The surface covered by the binder, a 115-residue nanobody (VHH), was a mostly helical face of an HxlR-family transcriptional regulator from Prevotella. All structures and binding effects described here were predicted by computation, and none was measured.

Target sequence: MVTDPLFPTCPIRNVLARICRPDTLWIIQLLGASGSKGYNTLLRDVPESELSDSLQVLIQDEIITEKAGKYALSTTGKELFPLVTSLITWCNEHLN

Starting nanobody: QLQLVESGGGLVQAGGSMRLSCAASRNIEYYRMGWHRQAPGKQRELVAKIRSKRINYADSVKGRFTISRDNTKNTVYLQMNSLKVEDTAVYYCAADNILMGRDYWGQGTQVTVSS

In silico complex, binder last:
Amino acid sequence: MVTDPLFPTCPIRNVLARICRPDTLWIIQLLGASGSKGYNTLLRDVPESELSDSLQVLIQDEIITEKAGKYALSTTGKELFPLVTSLITWCNEHLN
Amino acid sequence: QLQLVESGGGLVQAGGSMRLSCAASRNIEYYRMGWHRQAPGKQRELVAKIRSKRINYADSVKGRFTISRDNTKNTVYLQMNSLKVEDTAVYYCAADNILMGRDYWGQGTQVTVSS
Repeated sequence: MVTDPLFPTCPIRNVLARICRPDTLWIIQLLGASGSKGYNTLLRDVPESELSDSLQVLIQDEIITEKAGKYALSTTGKELFPLVTSLITWCNEHLN
Repeated sequence: QLQLVESGGGLVQAGGSMRLSCAASRNIEYYRMGWHRQAPGKQRELVAKIRSKRINYADSVKGRFTISRDNTKNTVYLQMNSLKVEDTAVYYCAADNILMGRDYWGQGTQVTVSS
């Protein structure tokens, strides 16, 4: 697993620093809800300036897989998906 | 990418009722949905917003308007009762997702309340 250089020994902090970004969480939700998607399809929902880096982080952390230009949740990503969904729902309800 | 299409607008007499519908092109469960309106010569204003459970209304419509959503049909509704001439406006369906920071808007539907 890729570690946060500022906090390399904290597993929870490393996950939060790398996976819990707005675009990263949205990618996990899109793939879990709709199945595999190509890069150009994801560009419709995620800014190009952020998309490549976010996909790289997710692949490095083994949350998604890439096959023939399509991205899908890994087994680990599928376990994370309901947690991400719950967080999005909570944020949409309680934050402005 | 998310497309919103309003329907149900038209002409109605004061005191009457009207129901607006907003059909979304994809699942809206994780979006915050709302209705805004713009009267001639005025700025667009929020009418109603619906989140997962919480609903907010503009003071001018409280008790008269009801927003609801049907996620299985990807549709949002605005039931407007006890309509007043001052409710005359173009009504817009809106959606946003807090994580992506993007707003989506319909083309609008005209509601005209005659006395």

Residues are numbered sequentially along each chain, not by an antibody scheme. Each round made substitutions in the best design so far, the incumbent, and was judged against it. The first incumbent, the starting nanobody, could not be placed reliably on the target.

In round 1, Y30->W/R32->L in CDR1 was computed to be negative for binding. The pair enlarged an aromatic side chain and exchanged a positive charge for a hydrophobic group. Neither design had a dependable pose, so contacts could not explain the loss, nor could it be assigned to either substitution.

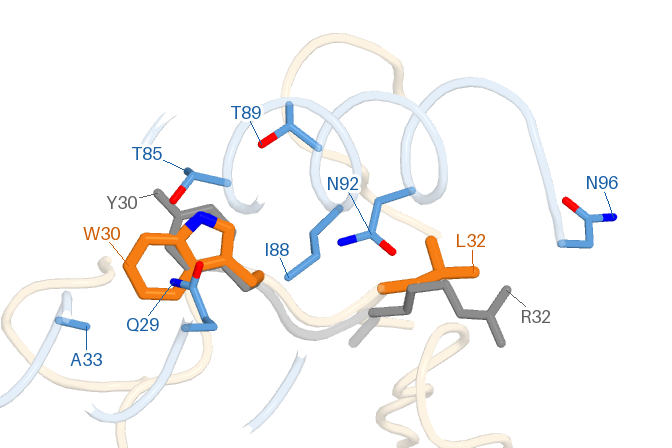
Y30->W/R32->L is shown with old side chains in gray, new ones in orange and target residues, including Q29, I88 and N92, in blue. The close-ups each come from a single predicted structure, whose polar contacts are dashed; the description keeps to bonds found in a majority of the models.

In round 2, the predicted verdict on R32->K was reduced binding. Lysine kept the charge, which suggested that arginine's reach or its guanidinium group mattered at this CDR1 position, although the binding geometry remained uncertain.

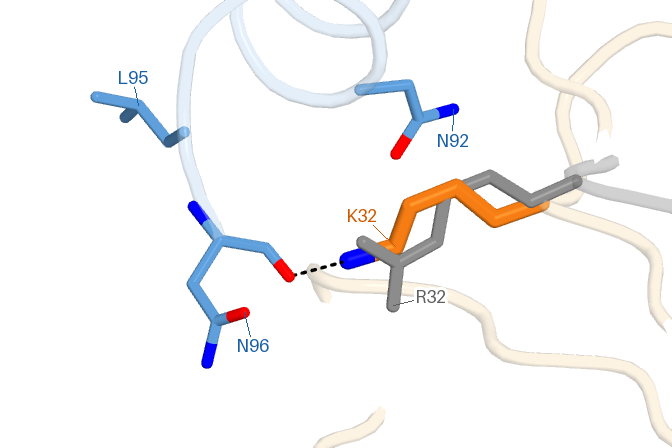
R32->K is shown with target residues N92, L95 and N96.

When I98->Q was applied to CDR3 in round 3, binding was expected to weaken. A branched hydrophobic side chain became a polar amide, but without a credible pose the cause stayed unresolved.

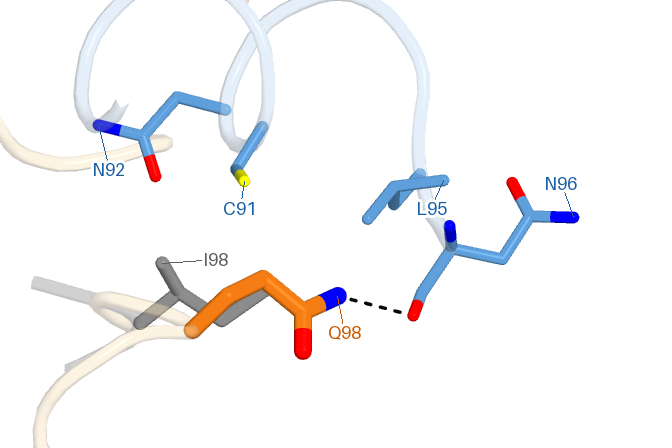
I98->Q is shown with target residues C91, N92, L95 and N96.

The round 4 variant, R32->F/S52->W, behaved in the prediction as a compromised binder. It put bulky aromatics into CDR1 and CDR2 together and still had no settled placement. The two effects could not be separated, though every replacement of binder R32 had now accompanied a loss.

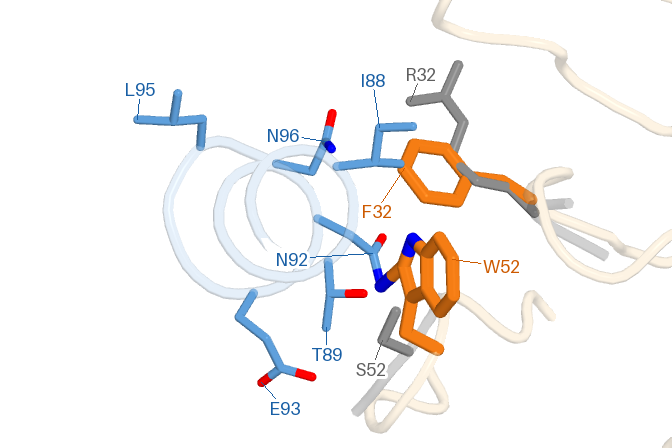
R32->F/S52->W is shown with target residues including T89, N92, E93 and L95.

In round 5, the Y30->H variant's predicted affinity was lower than the incumbent's. The smaller, more polar ring in CDR1 left the pose undetermined, with no contacts to interpret. The starting nanobody remained the incumbent.

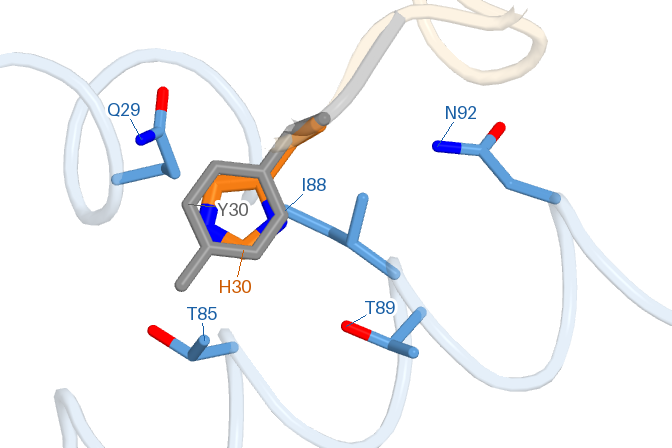
Y30->H is shown with target residues Q29, T85, I88, T89 and N92.

D96->E, applied to CDR3 in round 6, yielded a tighter predicted binder and was carried forward. The nanobody could now be placed on the target, yet its E96 made no consistent contact there. The extra methylene may have acted indirectly, perhaps through the conformation of CDR3, but the contacts did not account for the gain.

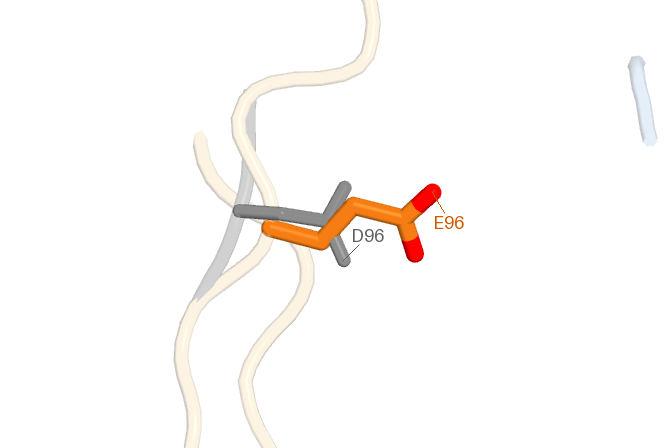
D96->E is shown with no target residue near enough to be drawn.

In round 7, K53->S/R54->K in CDR2 was computed to be positive for binding, and both substitutions entered the incumbent. Both positions kept their backbone hydrogen bonds to target E93. Binder S53 added a side-chain hydrogen bond to that glutamate, and neighbouring S52 gained one to the backbone of target T89. Binder K54 still lay against E93 but lacked the arginine's side-chain bonds to target H94 and the E93 backbone. A short hydroxyl donor suits a nearby carboxylate and plausibly outweighed those losses, although the serine was not tested alone.

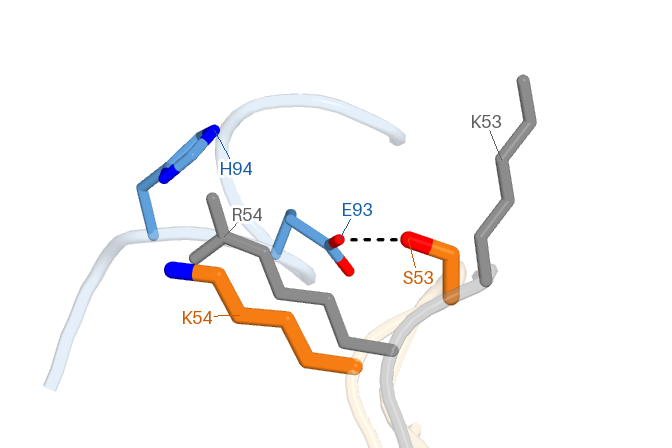
K53->S/R54->K is shown with target residues E93 and H94.

In round 8, the computed verdict on K54->F was sharply reduced binding. The lysine had rested against target E93 and bonded to it through the backbone, whereas the phenylalanine variant could no longer be positioned reliably. A flexible, positive side chain probably suited this acidic site much better than a rigid, nonpolar ring.

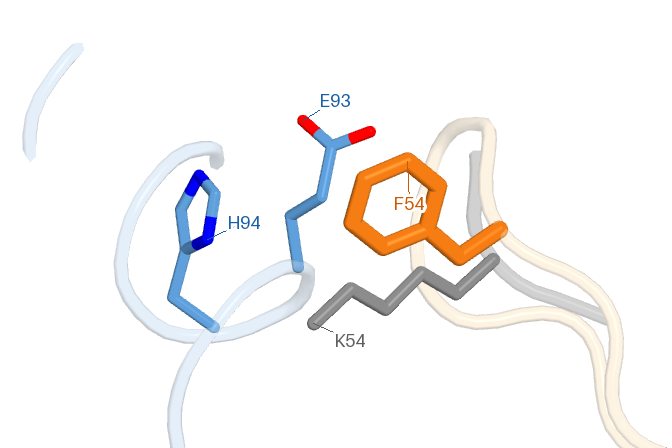
K54->F is shown with target residues E93 and H94.

When S53->D was applied in round 9, the hold on the target was predicted to weaken. The backbone hydrogen bond to target E93 survived, but the hydroxyl's bond gave way to a negative charge close to the glutamate. Binder S52 lost its hydrogen bonds to target T89 and E93, and binder R51 traded packing against target N92 for a bond to its backbone. Repulsion between the carboxylates likely unsettled this part of CDR2.

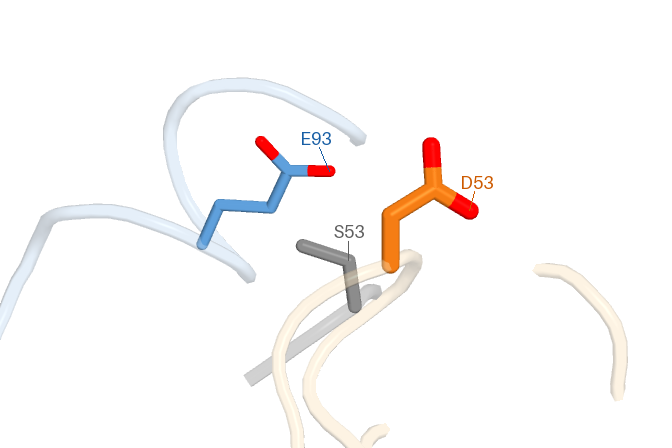
S53->D is shown with target residue E93.

The round 10 variant, L99->Q, was modelled as a severely compromised binder. This CDR3 leucine had nestled against target P22, L25 and I88, and with glutamine no trustworthy pose remained. Those target residues form a nonpolar patch, which presumably offered an amide little in return for shedding its water.

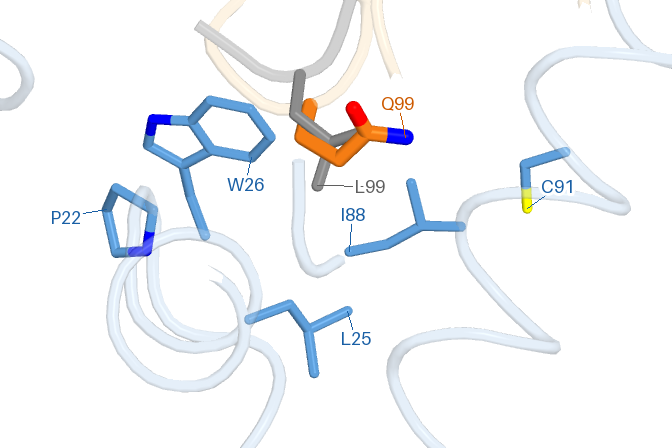
L99->Q is shown with target residues P22, L25, W26, I88 and C91.

In round 11, the Y30->V variant's computed affinity was higher, and it became the incumbent. Valine kept the tyrosine's packing against target W26, Q29 and I88 and its backbone hydrogen bond to N92, while giving up T85. Elsewhere, binder framework residue Q1 came to rest against target R44, and binder S52 lost its bond to target T89. Given the earlier results with histidine and, in a pair, tryptophan, the site appeared to prefer a compact aliphatic group to a ring.

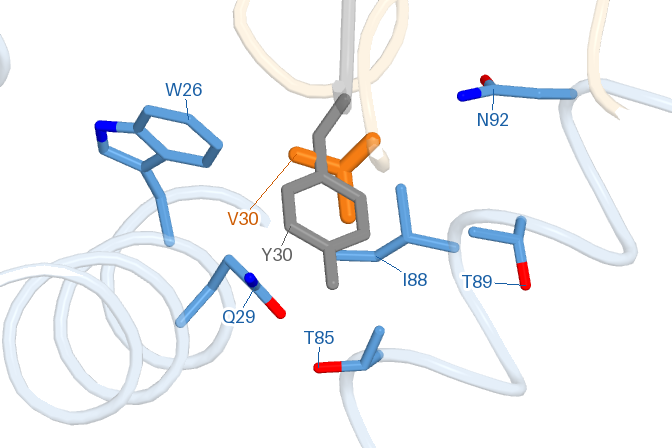
Y30->V is shown with target residues including W26, Q29, T85, I88 and N92.

V30->A, applied in round 12, yielded a binder predicted to be roughly equivalent to the incumbent, which kept its valine. Alanine retained the contacts with target W26, Q29 and N92 but no longer reached I88. Binder R26 and N27 newly touched target L30 and A33, respectively, which may have compensated. Either small nonpolar side chain thus seemed acceptable.

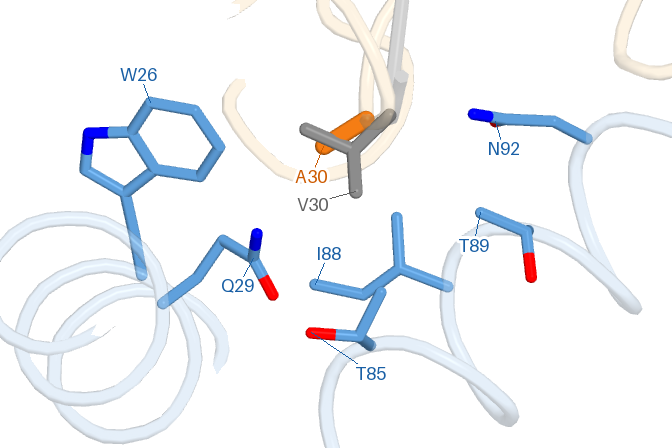
V30->A is shown with target residues including W26, Q29, I88 and N92.

In round 13, M100->F in CDR3 was computed to be negative for binding. Phenylalanine met the same target residues as methionine, P22, D23 and W26, and binder S52 regained its bond to target T89, so the contacts did not explain the decline. The flexible methionine may simply have fitted the surface better.

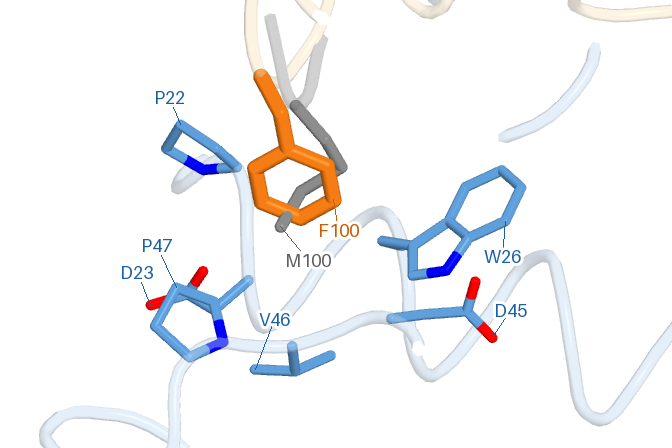
M100->F is shown with target residues including P22, D23 and W26.

In round 14, the predicted verdict on M100->K was greatly reduced binding. Lysine stayed against target W26, formed a salt bridge with D23 and donated a hydrogen bond to the backbone of D45, and the bond from binder S52 to target T89 reappeared. However, the methionine's packing against P22 and D23 was lost, as was that of binder Q1 against target R44. The new polar bonds apparently could not repay the lost packing and the cost of partly burying a charge.

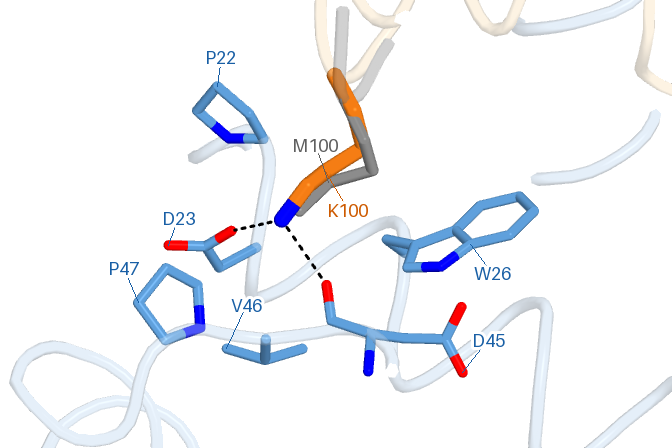
M100->K is shown with target residues including P22, D23, W26 and D45.

When N97->Y was applied to CDR3 in round 15, binding was expected to weaken substantially. Tyrosine kept the asparagine's contact with target W26 and also reached I88. At the same time, binder V30 and Y31 both lost their packing against W26, and binder Q1 its packing against target R44. The large ring probably crowded CDR1 away from the tryptophan that the two loops had shared.

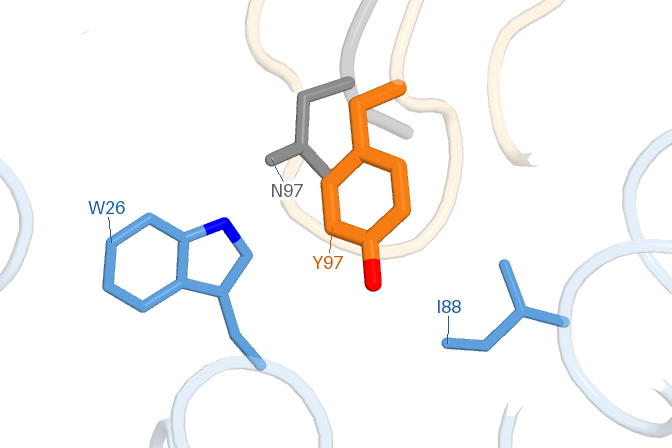
N97->Y is shown with target residues W26 and I88.

The round 16 variant, V30->Y/K54->R, behaved in the prediction as a poorer binder than the incumbent. Restoring these starting residues recovered the tyrosine's contact with target T85 and the arginine's hydrogen bond to target H94. Binder R32 and S52 gained bonds to the backbones of target C91 and T89, respectively, while packing was lost between binder Q1 and target R44 and between binder R32 and target N92. The decline agreed with the preference for valine in round 11, but the arginine's own effect was not isolated.

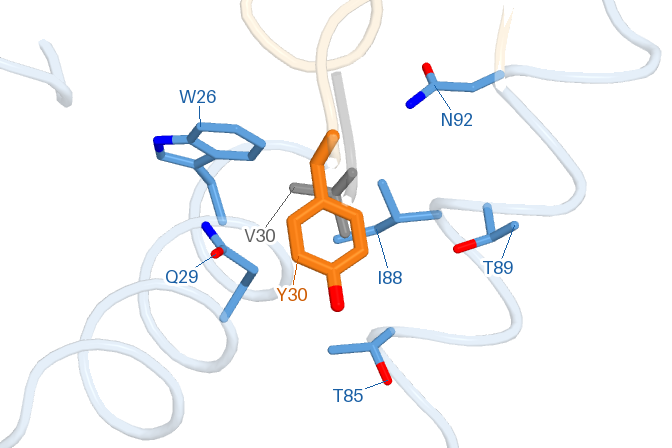
V30->Y is shown with target residues including W26, Q29, T85, I88 and N92.

The best design overall was the incumbent from round 11, carrying Y30->V/K53->S/R54->K/D96->E. It was predicted to bind far better than the starting nanobody, and its interface was modelled with moderate confidence.

Final nanobody: QLQLVESGGGLVQAGGSMRLSCAASRNIEVYRMGWHRQAPGKQRELVAKIRSSKINYADSVKGRFTISRDNTKNTVYLQMNSLKVEDTAVYYCAAENILMGRDYWGQGTQVTVSS

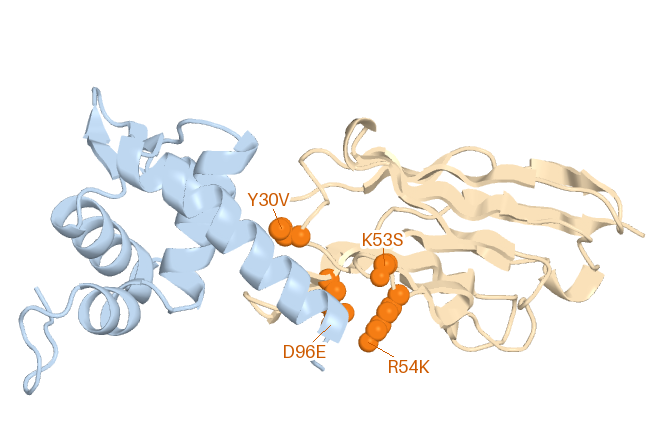
The whole final complex is shown with the target in pale blue, the binder in pale orange and side chains that differ from the start as orange spheres.

Taken together, the predictions favored a binder that matched a hydrophobic patch and the polar sites around it. The patch, formed by target P22, L25, W26 and I88, was best served by leucine at binder position 99, methionine at 100 and a small nonpolar residue at 30, with binder Y31 and N97 also lying against W26. Near the target's C-terminus, N92 and E93 anchored a hydrogen-bond network involving binder R32, R51 and the CDR2 backbone. There the favored combination was arginine at 32, a small hydroxyl at 53 and a flexible positive side chain at 54. Binder Q1, R26 and R102 engaged target R44 and D45 but were never varied, and glutamate was preferred to aspartate at binder position 96 despite having no steady contact.

The predictions disfavored a negative charge beside target E93, glutamine at binder position 98 or 99, lysine at 32 or 100, and aromatic rings at 30, 54, 97 or 100. Added hydrogen bonds or a salt bridge did not guarantee better predicted binding, particularly when existing packing was lost along the way.